A phenylalanine on a β-strand anchors this site on a bacterial KTSC domain-containing protein. Around it lie a short stretch of helix and several acidic residues, which a nanobody meets mainly through its CDR2 and CDR3 loops. All structures and binding effects described here are computed, not measured.

Target: MGIKDLSAFASRDVFLDYDFEEVTYRWDHRTRTVFVKFYGAAESDRPVPADNRLYNDAILYGREISKEEYEKGFDRR

Starting nanobody: EVQLVESGGGLVQPGGSLTLSCAASGFTVDSYATAWYRQAPGKKRELVAGVNGYGLIAYMDSVKGRFTISRDNAKNSVYLQMNSLRAEDTAVYYCAASRNPGKFGDMDYWGQGTLVTVSS

Co-folded model of the target and the binder:
């Protein structure tokens, strides 16, 4: 698992799911900012720091999802 | 021996405000994930707001813009400022904590709850 093409971050938006932490992320490539959306919660208003350890774990161990999956969100049990 | 003690619940008119407090012991609030949950009678318990050990914050959609979670590390406490209260916010509010610092689900520790009633 994990994101295999890091060059995508320079050219397009990237959406990540890290189900072990029940969290998703949106990379906005134009503003170079990251937003977080926990399962069952709204997307954050504030950007996540790019060096945040949880976000870095999502890059390494999570999976890429579609914009549609991200916007729909994931359910909490 | 983790303990979470909520306070601040009460009766309030629609449009009013309340501040809930959660005093934590047995862990430092900046090292665990801490969240407010609520449960109305006959409804599922739901995440209201959380702040995790990585400094990330979550709000449920219906409270975003109205509620603010904050953390005071010196007092080892977490607060929920609730503004523009509505009848649907009536519930027992629980403070909860997880040993997993990144996760708001599957919480390990729960307080006893504090009742918030928004009168019609």

Numbering runs sequentially along each chain, without an antibody scheme. The binder's Leu56, Ala58 and Phe104 gather around that phenylalanine, Phe38, while its Lys64 and Lys103 form salt bridges with target Asp45 and Glu22, respectively. Each variant makes one change to the template, meaning the best design so far.

## Variant 1: I57P

With I57P in place, the binder is predicted to fall far short of the template. Ile57 in CDR2 only grazes target Val36 and Phe38, yet the variant cannot be placed reliably. Proline probably distorts the backbone that positions the neighbouring Leu56 and Ala58.

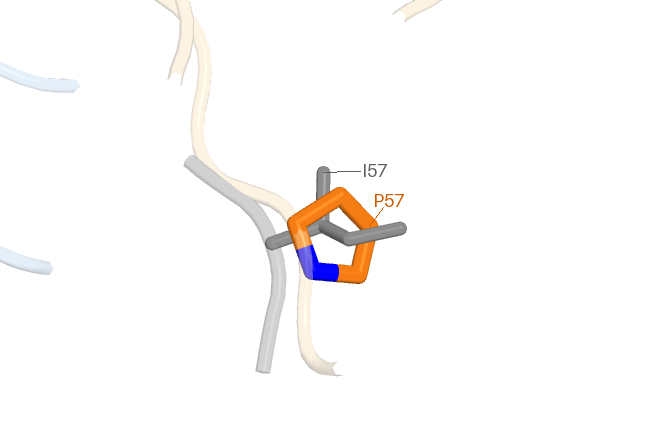
I57P on the template's pose, with the old side chain gray and the new one orange; target residues, blue elsewhere, are too distant to appear. These views use one predicted model apiece and draw its polar contacts as dashes; a bond that most other predictions lack is treated as absent in the text.

## Variant 2: D106S

With D106S, predicted binding holds about steady. Asp106 in CDR3 lies near the like-charged target Glu22, whereas serine makes no lasting contact. The repulsion apparently costs little, and the template keeps aspartate.

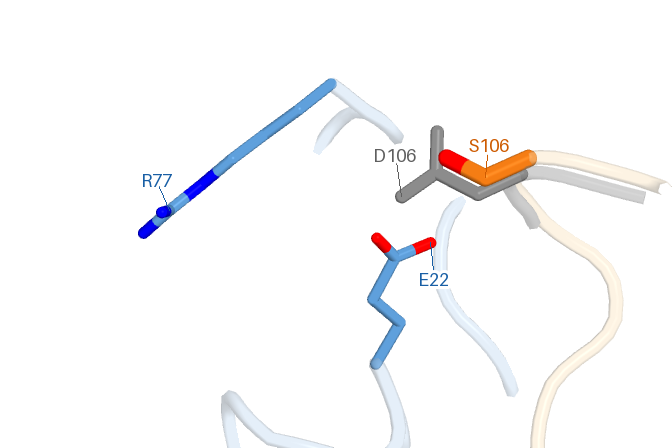
D106S with target Glu22 and Arg77.

## Variant 3: Y54R

When Y54R is introduced, the modelled complex is weaker. Tyr54 in CDR2 rests against the target's helical Arg53 and Leu54 and makes a backbone hydrogen bond to target Asn52. The variant's pose is uncertain, but a positive charge beside Arg53 is plausibly unfavorable.

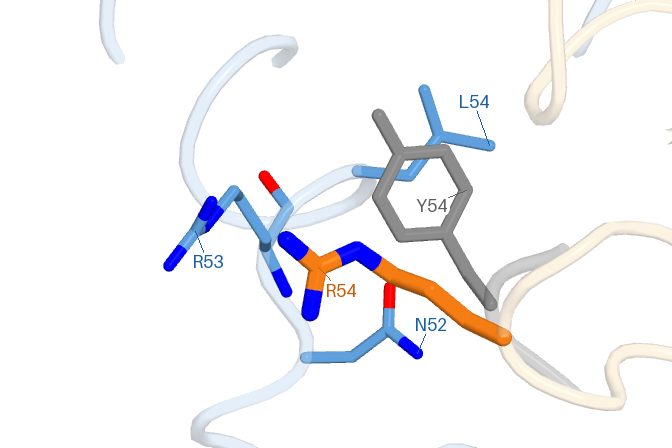
Y54R on the template's pose, with target Asn52, Arg53 and Leu54.

## Variant 4: L56I

L56I is expected to make the nanobody a much looser binder. Leu56 in CDR2 nestles among target Phe38, Val48 and Asn52, and isoleucine leaves no dependable binding mode. Since the two are similarly hydrophobic but branch at different carbons, shape seems to matter here.

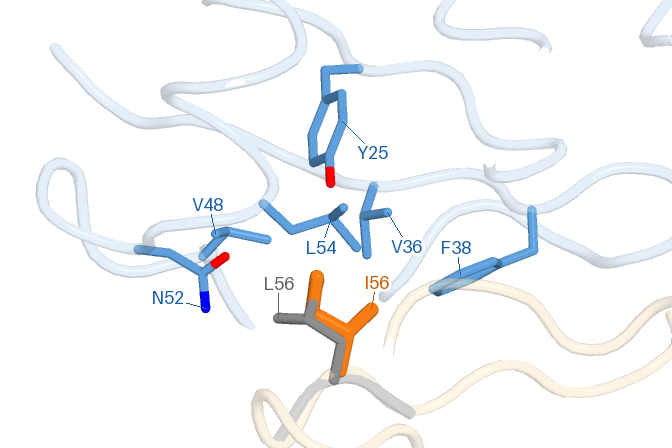
L56I on the template's pose, with target residues including Phe38, Val48 and Asn52.

## Variant 5: G105S

With G105S in place, the target is predicted to be engaged better than by the template. Gly105 in CDR3 merely brushes target Glu22 and Arg76. Serine supplies a hydroxyl and hydrogen-bonds to Glu22, which probably explains the gain. This variant becomes the template.

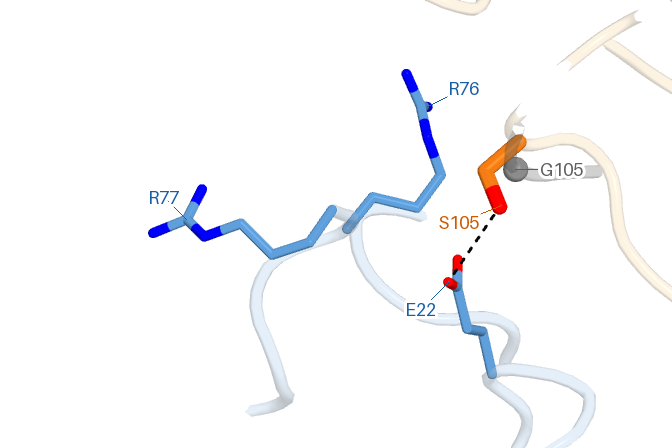
G105S with target Glu22, Arg76 and Arg77.

## Variant 6: L56Q

L56Q amounts to a large downgrade in computed binding. In the new template, Leu56 touches target Tyr25 and Leu54 as well as Phe38, Val48 and Asn52. Glutamine yields no trustworthy pose, perhaps because its polar amide is costly to bury on this largely nonpolar patch.

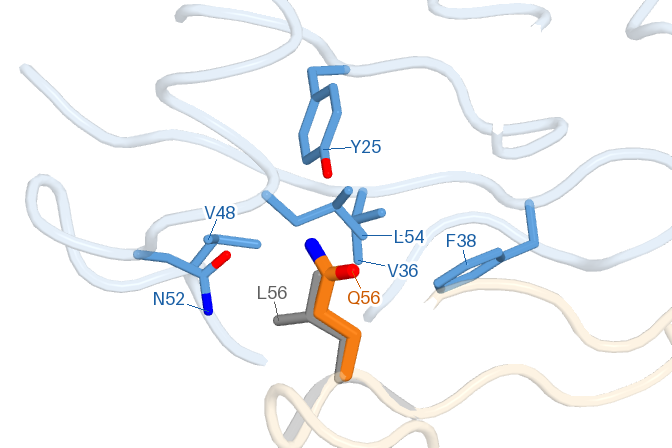
L56Q on the template's pose, with target residues including Tyr25, Phe38 and Leu54.

## Variant 7: A58Y

Carrying A58Y, the binder is predicted to underperform the template badly. The methyl group of Ala58 in CDR2 sits against target Phe38. With tyrosine the complex is poorly defined, suggesting that there is no room for a ring.

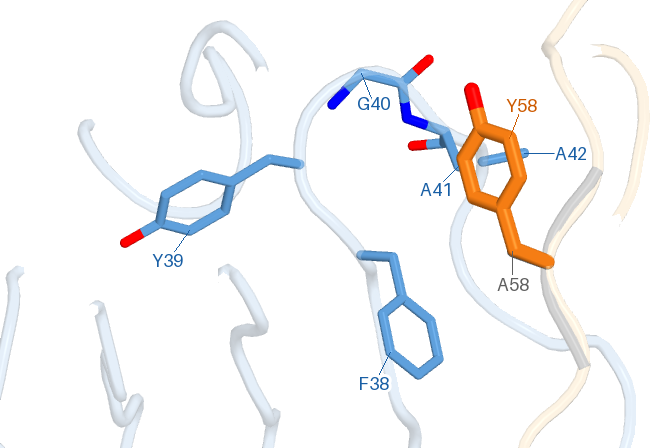
A58Y on the template's pose, with target Phe38 through Ala42.

## Variant 8: N52D

With N52D, modelled binding weakens sharply. The binder's own Asn52, in CDR2, lightly touches target Phe38 and Leu54, and the aspartate variant finds no convincing pose. Size hardly changes, so the likely problem is a charge beside nonpolar groups, or the loss of an amide that supports the loop.

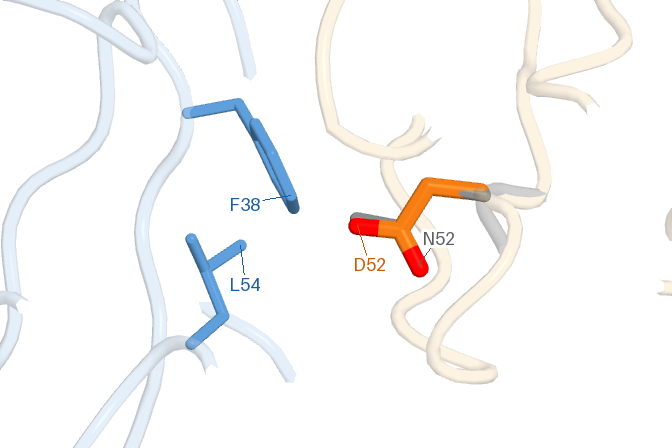
N52D on the template's pose, with target Phe38 and Leu54.

## Variant 9: G102K

When G102K is introduced, the predicted complex is far weaker. Gly102 in CDR3 skims target Glu21, Phe38 and Leu54. Lysine could in principle pair with Glu21, but no reliable pose emerges. The loop may need glycine's small size or backbone freedom.

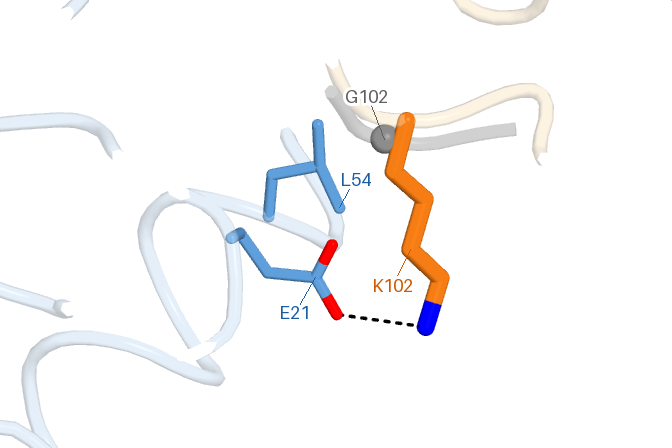
G102K with target Glu21 and Leu54.

## Variant 10: Y59L

Y59L is expected to give a much looser binder than the template. Tyr59 in CDR2 shares a backbone-to-backbone hydrogen bond with target Ala42, while the leucine variant's placement is uncertain. Leucine has the same backbone groups, so this contact alone does not explain the loss.

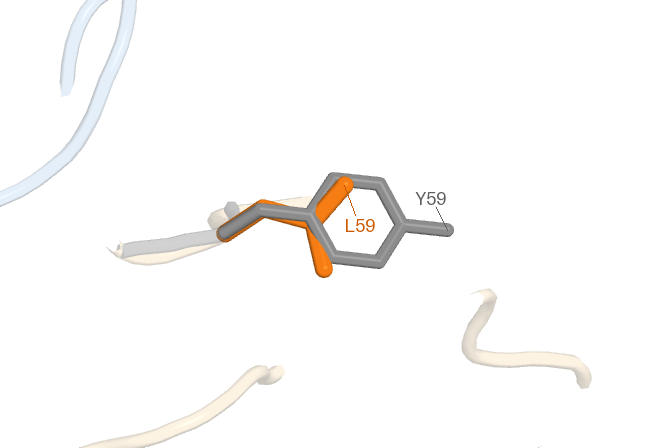
Y59L, with no target residue near enough to draw.

## Variant 11: G55D

With G55D in place, the modelled binder engages the target far better than the template does. Neither glycine nor aspartate at this CDR2 position holds a steady target contact, although binder Lys103 gains a backbone hydrogen bond to target Glu21. Aspartate may settle CDR2 into a favorable shape, but the contacts do not establish the cause. The template now carries both G105S and G55D.

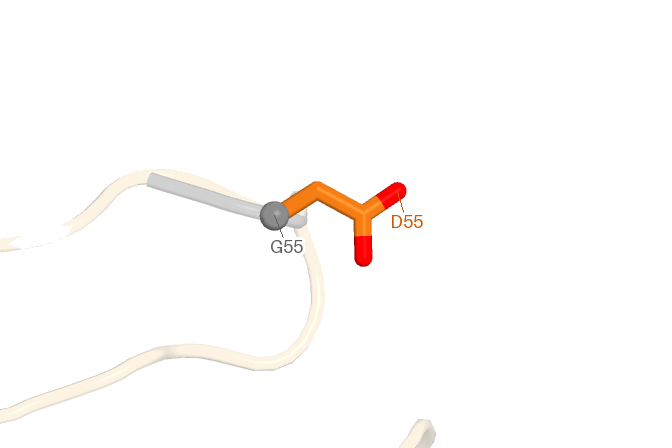
G55D, with no target residue near enough to draw.

## Variant 12: Y54L

Think of Y54L as a major downgrade to predicted binding. Tyr54 lies against target Arg53 and Leu54, whereas leucine gives no well-defined complex. Hydrophobicity alone seems insufficient, and a broad, flat ring may cover this helical surface better.

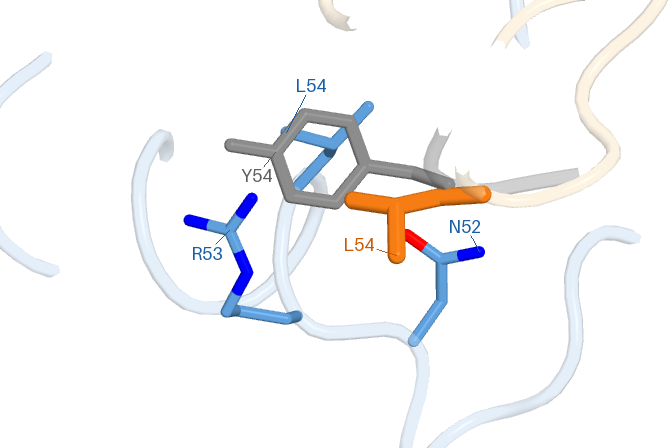
Y54L with target Asn52, Arg53 and Leu54.

## Variant 13: Y59W

With Y59W in place, the binder is computed to trail the template by a wide margin. The backbone hydrogen bond to target Ala42 survives, so the contacts leave the loss unexplained. A larger aromatic group is apparently no substitute for tyrosine.

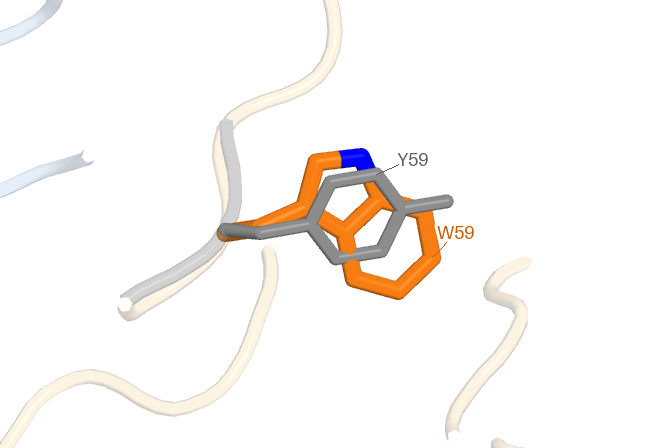
Y59W, with no target residue near enough to draw.

## Variant 14: Y59K

With Y59K, predicted binding weakens, though less severely than with tryptophan. The bond to target Ala42 again persists. Because aliphatic, aromatic and charged replacements all lose ground, the tyrosine side chain may support the binder's own structure.

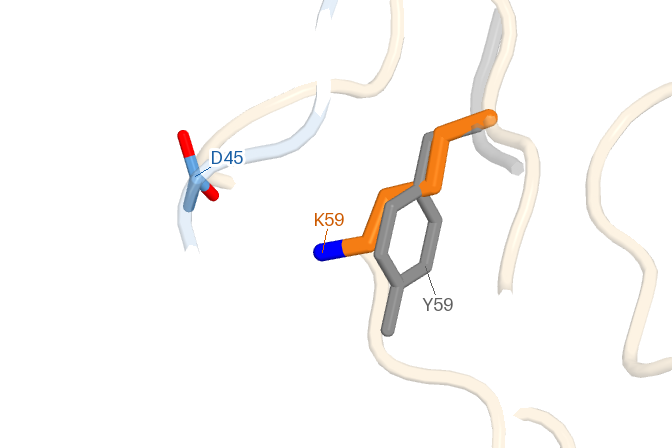
Y59K with target Asp45.

## Variant 15: Y54A

Once Y54A is introduced, the modelled complex is much weaker. Alanine keeps the backbone bond to target Asn52 and still touches Arg53 and Leu54. Elsewhere, binder Tyr37 gains a hydrogen bond to target Arg76, but binder Leu56 loses touch with target Leu54, and binder Asn100 and Lys103 lose their hydrogen bonds to Glu21. The ring at position 54 may therefore help seat the whole interface.

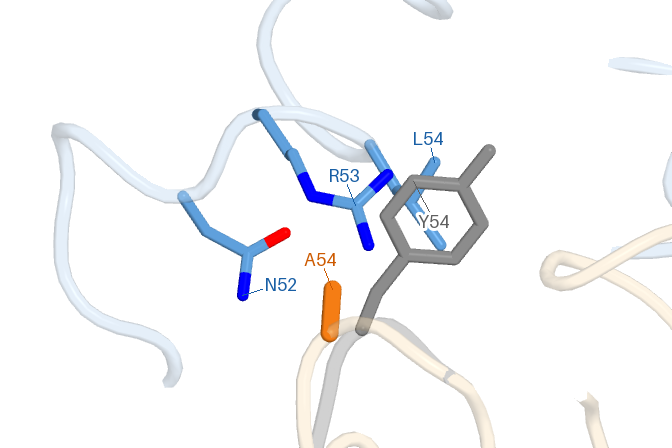
Y54A with target Asn52, Arg53 and Leu54.

## Variant 16: L56P

L56P is expected to loosen binding greatly. Leucine spans the target patch around Tyr25, Phe38 and Val48, while the proline variant has no credible pose. Proline lacks that reach and restricts the backbone, and either could be responsible.

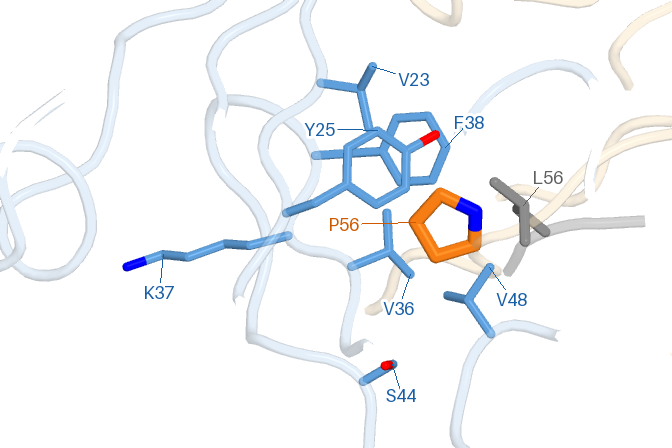
L56P on the template's pose, with target residues including Tyr25, Phe38 and Val48.

## Variant 17: K103S

With K103S in place, predicted engagement of the target is far poorer. Lys103 in CDR3 lies along target Glu21 and Glu22, with a backbone hydrogen bond to the first and a salt bridge to the second. Serine leaves the pose unresolved, probably because it offers neither the length nor the charge.

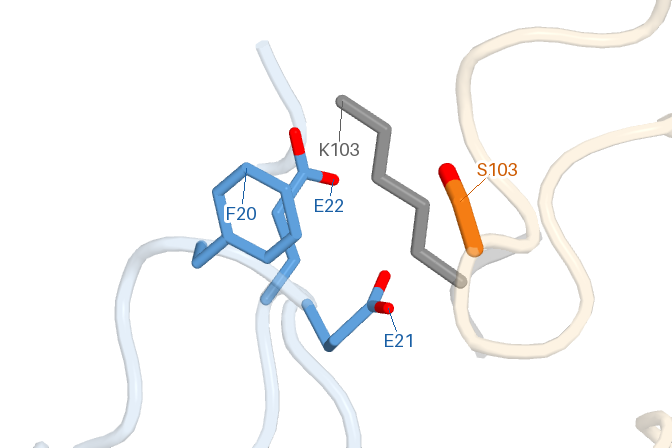
K103S on the template's pose, with target Phe20, Glu21 and Glu22.

## Variant 18: G102R

G102R counts as a downgrade to computed binding. Unlike glycine, arginine presses against target Glu21 and Leu54 and forms salt bridges with target Glu21 and Asp57. Binder Tyr37 also gains packing and a hydrogen bond with target Arg76. However, the new charge approaches target Arg53, and binder Asn100 and Lys103 lose their hydrogen bonds to Glu21. These costs seem to outweigh the gains.

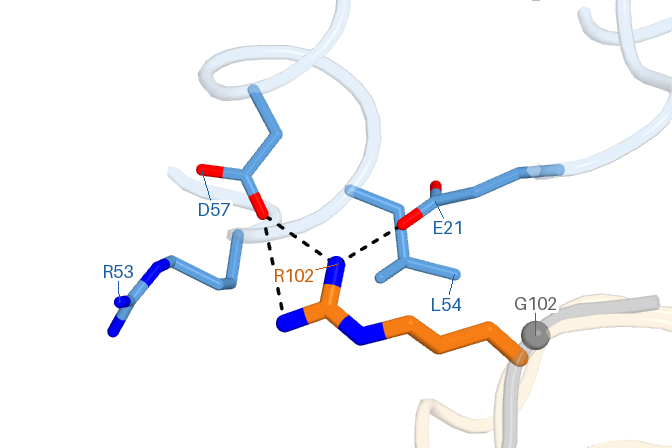
G102R with target Glu21, Arg53, Leu54 and Asp57.

## Variant 19: G102V

With G102V in place, the binder is predicted to lag far behind the template. Valine contacts target Glu21 and Leu54 more fully than glycine, but binder Leu56 parts from target Tyr25 and Asn52, and binder Asn100 loses its bond to Glu21. As with lysine and arginine, a side chain here probably disturbs the surrounding fit.

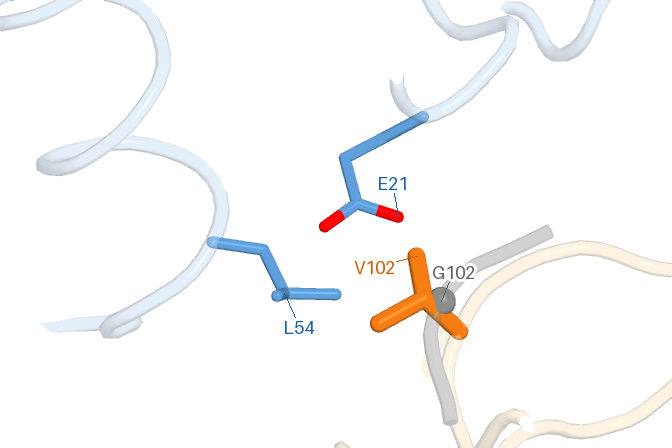
G102V with target Glu21 and Leu54.

## What the target wants

The highest-ranked design carries G55D and G105S. It has a confidently modelled interface and is predicted to bind far better than the starting nanobody.

Final sequence: EVQLVESGGGLVQPGGSLTLSCAASGFTVDSYATAWYRQAPGKKRELVAGVNGYDLIAYMDSVKGRFTISRDNAKNSVYLQMNSLRAEDTAVYYCAASRNPGKFSDMDYWGQGTLVTVSS

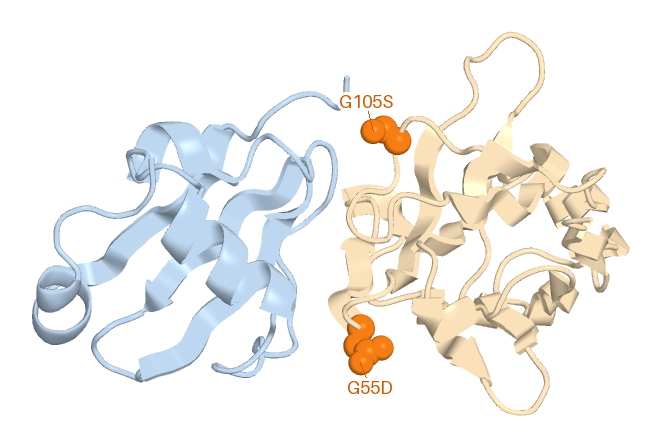
The final complex, with the target pale blue, the binder pale orange and the side chains from G55D and G105S as orange spheres.

Around target Phe38 and Leu54, the predictions favor closely fitted packing by the binder: leucine at 56, a small alanine at 58 and a tyrosine ring at 54. At the acidic Glu21 and Glu22, they favor a long, positive lysine at binder position 103 and a small hydrogen-bond donor, serine, at 105. The binder's Asn100 and Phe104, and its framework Leu47, Asp61 and Lys64, also make contacts, but no variant tests them.

The predictions also prefer binder Asn52, Asp55, Tyr59 and Gly102, possibly more for loop shape than for direct contact. They disfavor proline at 56 or 57, altered branching or polarity at 56, and added bulk at 58 or 102, even when a larger residue at 102 brings new salt bridges.